# Antibody mutations against a transcriptional regulator

The target is a transcriptional regulator: MGGLMHSTTTAFTHRGYLLNCAPARASDGSFQPYVVISRSSDGELVANRFFPSDLHFNDEDSAIAHARDWAVRWIDASSLTI

The starting antibody Fv: VH: EVKLLESGGGLVQPGGSQKLSCAASGFNFDKFFMSWVRQAPGKGLEWIGEIDFDGTLKNYTPSLKDKFIISRDNAKNTLYLQMSKVRSEDTALYYCAREKKNAFDYWGQGTTLTVSS VL: DIVMTQAAFSNPVTLGTSASISCRSSKSVVLSNGKTLLYWYLQKPGQSPQLLIYQLSNRYSGVPDRFSSSGSGTDFTLRISRVEAEDVGVYYCAQQRSAPMTFGGGTKLEIK

Backbone model:
């Protein structure tokens, strides 16, 4: 049942932030990356991020990974810990 | 204190090109999303588009997507708006704005583009 | 696109009384986590816009507590208690729930 382990995980934590990477669905059934970033301690909304409208993926996991990778890079580029 | 100063406006003929600049100071420019917003004479505010902290992600109002290009130079703390094929409807005051917590918390004074025939 | 609709003018108000400014969105501006991505800006005569309210009801730093905002997923009201002369200007609602980000047409606050 290895294939099922990818189908439902859309939320992640990174350095004290919650990343909700649930994709938007286009009318043709493809997946558009999307991410909402909140501070884990109090739920404060930090950002929501739309990706270019022509960026679509046929599988959900690719859209999730795209949004997650962007959000991690953005959080890491922040100098909050330094 | 945070400052945003737009420049590069002026008179342009229809079909022409123009590049606007926004000089930022008083904050870590390379950590923030930036937007351009315009206001035609006597009209309301229209969002043009945004650019992420390092320039890899850009979003635009769909009707403007192929006419306007947003870019940034983080080494110079400067945001840009490249406009092409301008028409009289592009006459407006152009603002740059900083995005924080999904809000535009600082705005520049604006620079005016006038498109005349 | 989510269309934001405002009347162009408020009813003129007497200094020291309350004013209300309405805004309606064509679609819900609420995230699945319950946050409402509705914003209010004031543009005073001859000035750049300034942020008043973010995420429905949070006052931006330095905004007096006589400004408040409330609403549902599509219907919103900015209230100004004890209107002062410095409150004159055009009030814009805006949404950032969906791209493109959109503003209402603006409502001009007038003093009798």

All structures and effects on binding here are computed predictions, not measurements.

## The heavy chain around Trp70 and Arg73

The first variant puts tyrosine in place of H:Phe33, aspartate in place of H:Thr56, tryptophan in place of H:Leu57 and phenylalanine in place of L:Gln55. (H: and L: mark the heavy and light chains, each numbered sequentially; unprefixed residues are the target's.) Initially, H:Phe33 rests against Arg49, Trp70 and Trp74, and H:Thr56 hydrogen-bonds to Arg73. H:Leu57 touches Arg49, Phe51, Pro52 and Trp70, while L:Gln55 meets Leu45.

With these mutations, the binder likely ranks far below the starting design, which remains the reference, our best so far. No reliable pose emerges to show why.

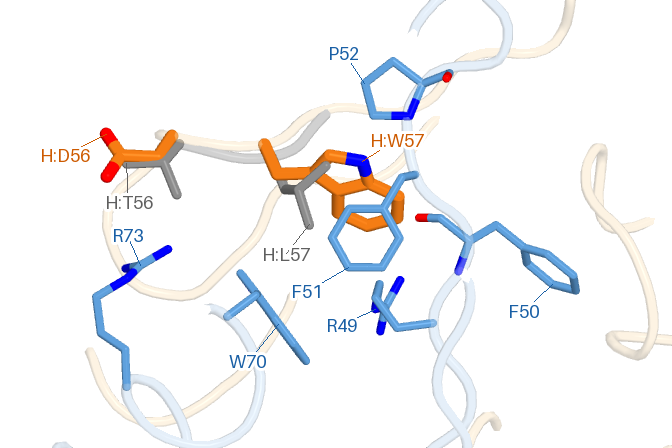
Tryptophan in place of H:Leu57 and aspartate in place of H:Thr56, overlaid on the earlier pose near Trp70 and Arg73, with old side chains gray, new ones orange and target residues blue. The close-ups each come from a single predicted structure, whose polar contacts are dashed; the text goes by what most predictions agree on, which may be fewer bonds.

Next comes glutamate in place of H:Thr56, Arg73's hydrogen-bond partner. It would seem that this leaves predicted affinity about where it was, so threonine stays. Glutamate forms a salt bridge with Arg73, perhaps adding little because H:Asp54 already pairs with that charge.

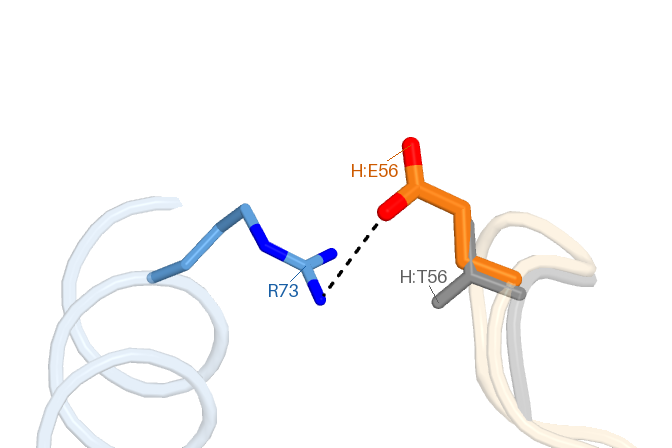
Glutamate in place of H:Thr56, beside Arg73.

With isoleucine in place of H:Leu57, which touches Arg49, Phe51, Pro52 and Trp70, the binder is predicted to bind more readily and becomes the reference. Isoleucine keeps Phe51 and Trp70, while Asn48 gains light-chain contacts and loses a hydrogen bond to H:Asn102. Branching nearer the backbone may fit these aromatic rings better.

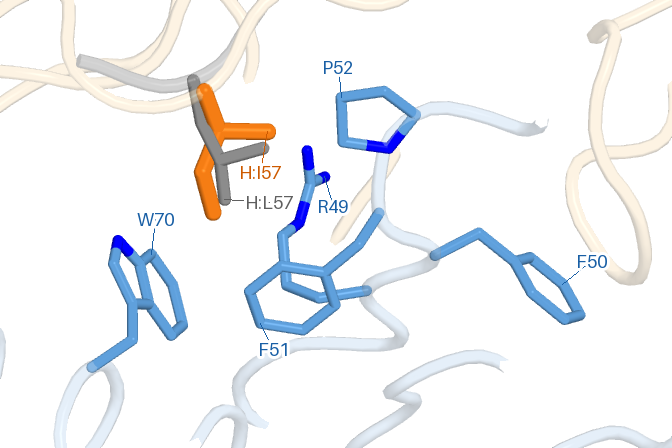
Isoleucine in place of H:Leu57, near Phe51, Pro52 and Trp70.

## The Ala77 and Phe50 regions

Another variant combines arginine in place of H:Lys31, tyrosine in place of both H:Phe33 and L:Leu37, and glycine in place of L:Ser98. H:Lys31 bonds to Ala77's backbone, H:Phe33 meets Arg49 and both tryptophans, L:Leu37 touches Leu45 and Asn48, and L:Ser98 grazes Phe50. Introduced into the reference, the set produces a large predicted loss in binding and is dropped. The modelled complex is too uncertain to reveal a cause.

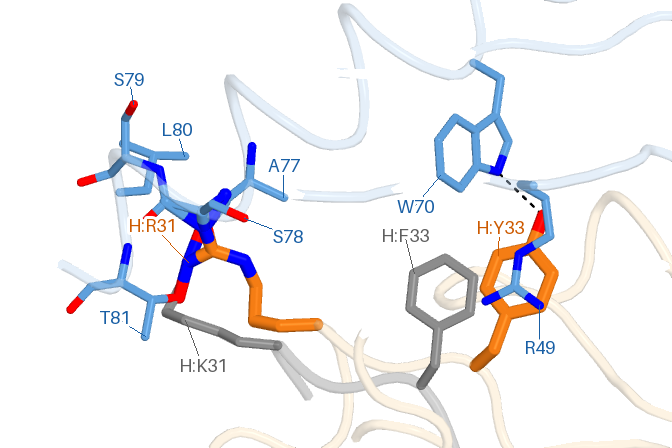
Arginine in place of H:Lys31 and tyrosine in place of H:Phe33, with Arg49, Trp70 and Ala77.

H:Phe53 lies against Trp74 and Ala77 on the target's helix. With valine in its place, plus tryptophan in place of L:Ser98 beside Phe50, the binder likely ranks far below the reference. It has no dependable pose; lost aromatic packing or added bulk could be responsible.

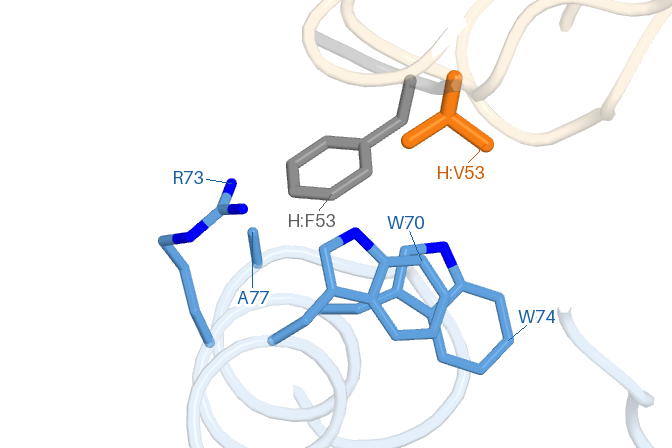
Valine in place of H:Phe53, with Arg73, Trp74 and Ala77.

Now serine goes in place of H:Thr56, which only brushes Arg73 in this reference, and leucine in place of H:Ile57, against Phe51 and Trp70. The pair seems to leave predicted affinity lower. Serine skims Trp70 and leucine regains Pro52. Undoing the earlier isoleucine gain is the simplest explanation.

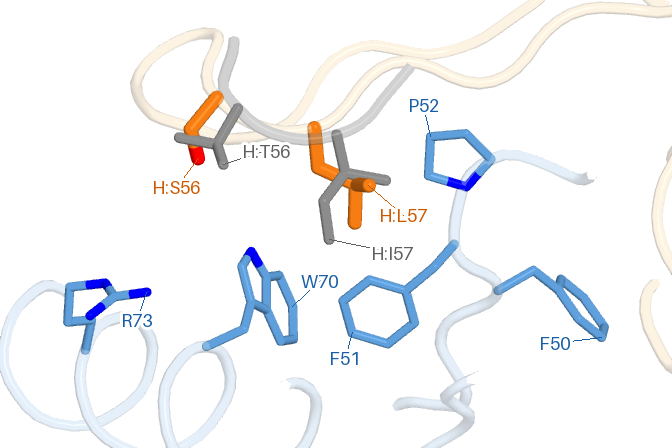
Leucine in place of H:Ile57 and serine in place of H:Thr56, near Phe51, Trp70 and Arg73.

L:Ala99, in the third light-chain loop, sits against Phe50. Given asparagine in its place, the binder is expected to bind more readily, making this the new reference. Asparagine touches the same ring, so the contacts do not explain the gain.

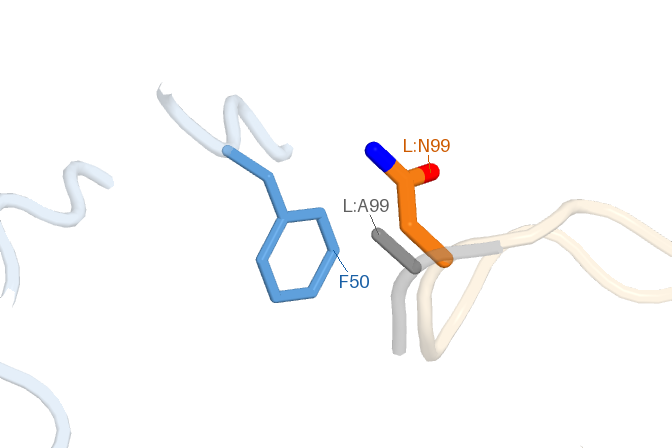
Asparagine in place of L:Ala99, beside Phe50.

## The light chain around Leu45

L:Leu31 and L:Leu37 both contact Leu45, and the latter also reaches Asn48. Isoleucine in place of the first and phenylalanine in place of the second produce a large loss in computed binding. Phenylalanine keeps its predecessor's partners, but isoleucine shifts to Val36, and the backbone hydrogen bonds from H:Lys31 to Trp74 and L:Arg97 to Asn48 disappear. Shape may matter here as much as hydrophobicity.

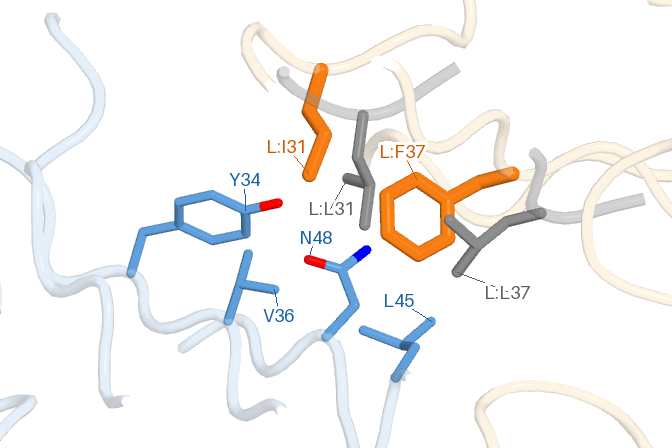
Isoleucine in place of L:Leu31 and phenylalanine in place of L:Leu37, with Val36, Leu45 and Asn48.

L:Lys35 lightly brushes Gly43 and Leu45. With tyrosine in its place, the binder likely ranks alongside the reference, which stands. Tyrosine hydrogen-bonds to both residues' backbones and lies against Glu44 and Leu45. Lost heavy-chain packing at Trp74, Glu44 and Ala47 may cancel the benefit.

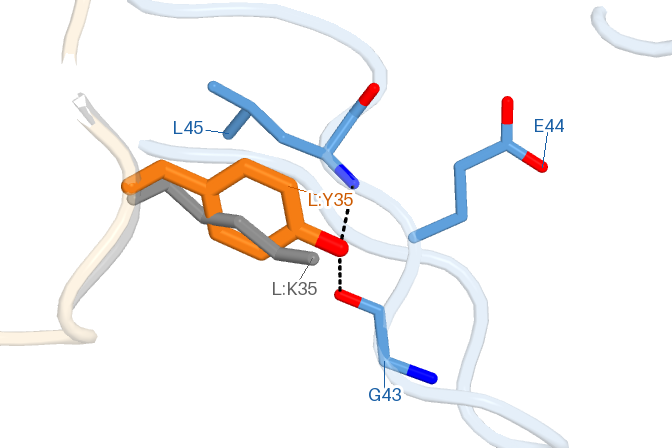
Tyrosine in place of L:Lys35, beside Gly43, Glu44 and Leu45.

Proline in place of L:Leu31, a packing partner of Leu45, appears to leave predicted affinity far lower. Proline only skirts Tyr34 and Asn48. As in the isoleucine variant, this position loses Leu45, suggesting that leucine's reach matters.

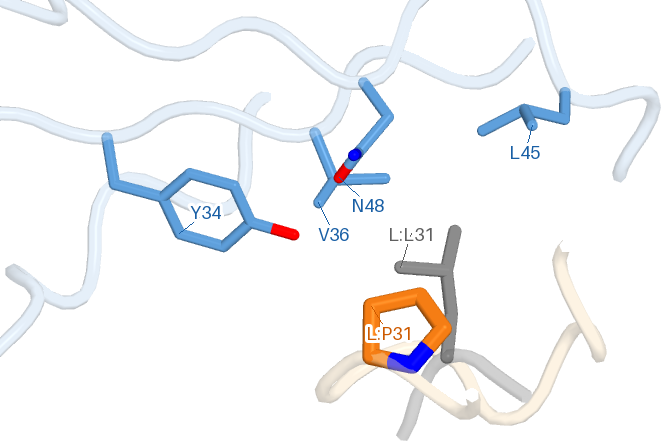
Proline in place of L:Leu31, with Tyr34, Val36, Leu45 and Asn48.

## The backbone from Asn48 to Phe50

H:Asn59 hydrogen-bonds to Phe50's backbone. Carrying aspartate in its place, the binder is predicted to bind far less readily. The bond gives way to glancing contacts with Phe51, Pro52 and Ser53. Asparagine's amide can donate a hydrogen bond whereas charged aspartate cannot, which probably explains the loss.

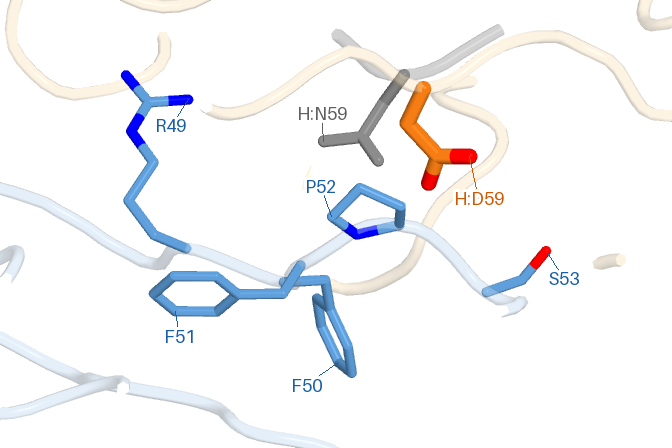
Aspartate in place of H:Asn59, near Phe50, Phe51 and Pro52.

H:Asn102, in the third heavy-chain loop, touches Ala47 and Asn48 and bonds to the latter's backbone. Introduced in its place, leucine produces a predicted loss in binding. It nestles against Leu45, Ala47 and Asn48, but that packing apparently cannot repay the missing hydrogen bond.

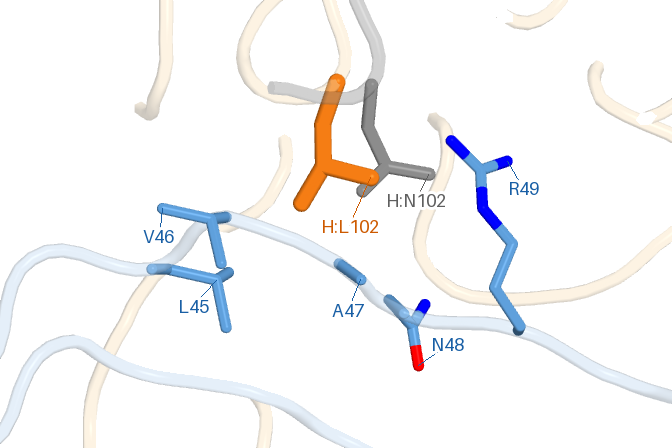
Leucine in place of H:Asn102, with Leu45, Ala47 and Asn48.

## From the Gly43 loop to Arg49

The next variant has serine in place of H:Thr56, tyrosine in place of L:Lys35, alanine in place of L:Gln96 and glutamine in place of L:Ser98. L:Gln96 bonds to Asn48 through its own backbone; the others make only faint contact, with Arg73, the Gly43 loop and Phe50 respectively. With all four, the binder likely ranks above the reference and replaces it.

Tyrosine again bonds to the Gly43 and Leu45 backbones, alanine preserves the Asn48 bond, and serine and glutamine remain peripheral. H:Lys65 gains a salt bridge to the target's Asp54. Tyrosine alone brought the same new bonds without a gain, so no single mutation earns the credit.

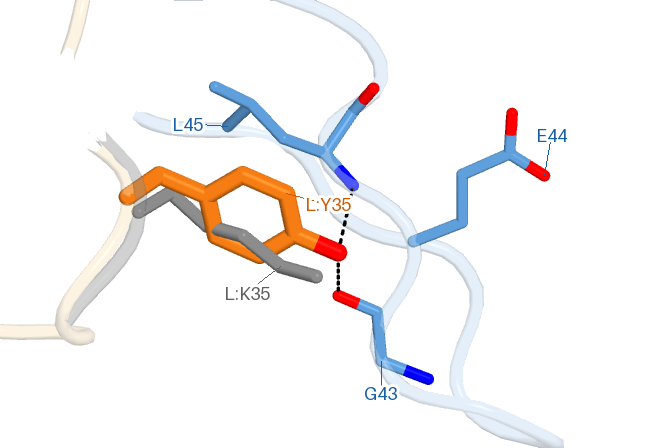
Tyrosine in place of L:Lys35, against Gly43, Glu44 and Leu45.

Now take leucine in place of both H:Phe33 and L:Ala96, isoleucine in place of H:Lys101, and tryptophan in place of L:Leu37. Beforehand, H:Phe33 contacts Arg49, Trp70 and Trp74, L:Ala96 bonds to Asn48, H:Lys101 pairs with Glu44, and L:Leu37 meets Leu45 and Asn48. It would seem that the combination leaves predicted affinity far lower.

Tryptophan adds a hydrogen bond to Asn48, but L:Leu96 loses steady contact and H:Leu33 keeps only Trp70. The Glu44 salt bridge vanishes, as does one between H:Glu99 and Arg49. Any of these losses could contribute.

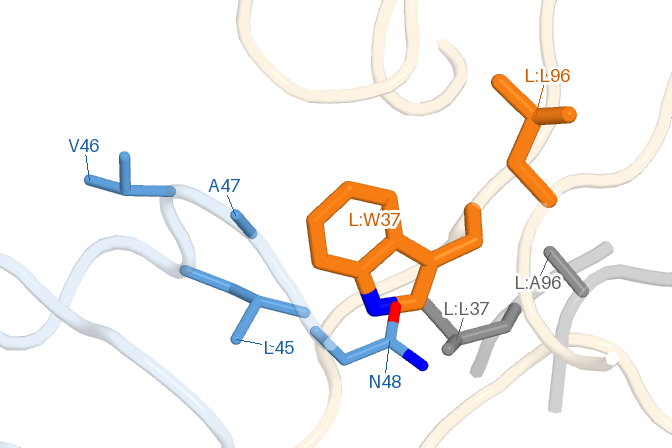
Tryptophan in place of L:Leu37 and leucine in place of L:Ala96, near Leu45 and Asn48.

Another variant puts aspartate in place of H:Phe33, still against Arg49 and the tryptophans, and proline in place of L:Met101, which has no lasting target contact. The binder is now predicted to bind more readily, and both mutations stay. Aspartate forms a salt bridge with Arg49 and a hydrogen bond with Trp74, plausibly satisfying polar groups that phenylalanine could only cover. Proline remains off the target but could help by shaping its loop.

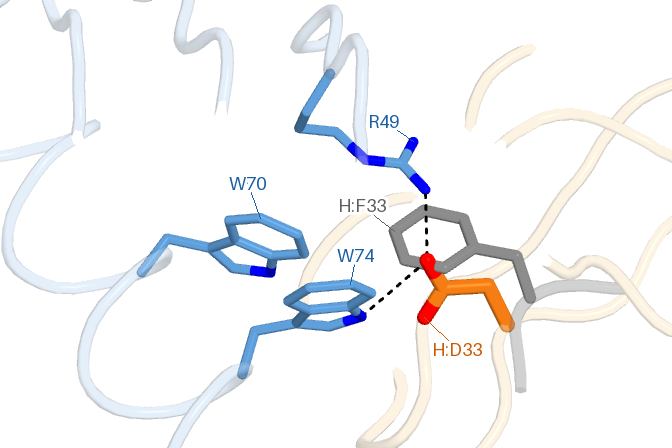
Aspartate in place of H:Phe33, with Arg49, Trp70 and Trp74.

## The whole interface

That last variant is the best overall, predicted to bind far better than the start, with a confidently modelled interface. It carries H:Asp33, H:Ser56, H:Ile57, L:Tyr35, L:Ala96, L:Gln98, L:Asn99 and L:Pro101.

Its sequence: VH: EVKLLESGGGLVQPGGSQKLSCAASGFNFDKFDMSWVRQAPGKGLEWIGEIDFDGSIKNYTPSLKDKFIISRDNAKNTLYLQMSKVRSEDTALYYCAREKKNAFDYWGQGTTLTVSS VL: DIVMTQAAFSNPVTLGTSASISCRSSKSVVLSNGYTLLYWYLQKPGQSPQLLIYQLSNRYSGVPDRFSSSGSGTDFTLRISRVEAEDVGVYYCAQARQNPPTFGGGTKLEIK

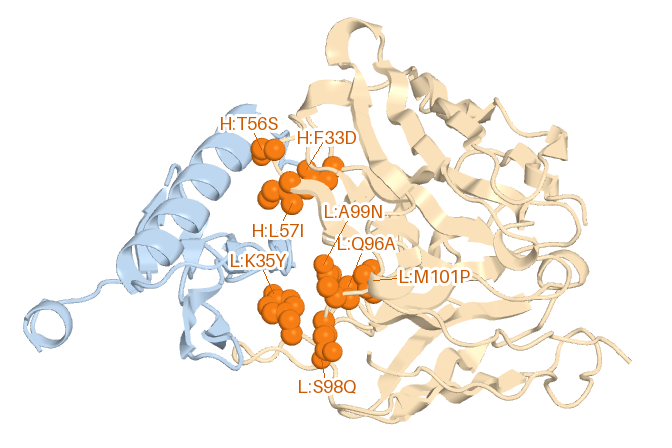
The final complex, with the target pale blue, the binder pale orange and side chains that differ from the start as orange spheres.

The predictions favor complementary charges: H:Asp33, H:Glu50 and H:Glu99 around Arg49, H:Asp54 at Arg73, and H:Lys101 at Glu44. They favor well-fitted hydrophobic side chains, especially H:Ile57 against Phe51 and Trp70, and L:Leu31 against Leu45. H:Phe53 on the helix and L:Tyr35 and L:Leu37 around Leu45 extend that packing, though none is shown to help on its own. Asparagine is preferred at H:59 and H:102, where it bonds to the target's backbone, and at L:99 beside Phe50.

They argue against giving up those backbone bonds or pulling L:31 away from Leu45. Combinations that put an aromatic ring at L:37 or tyrosine at H:33 also fare poorly, although neither change is tested alone.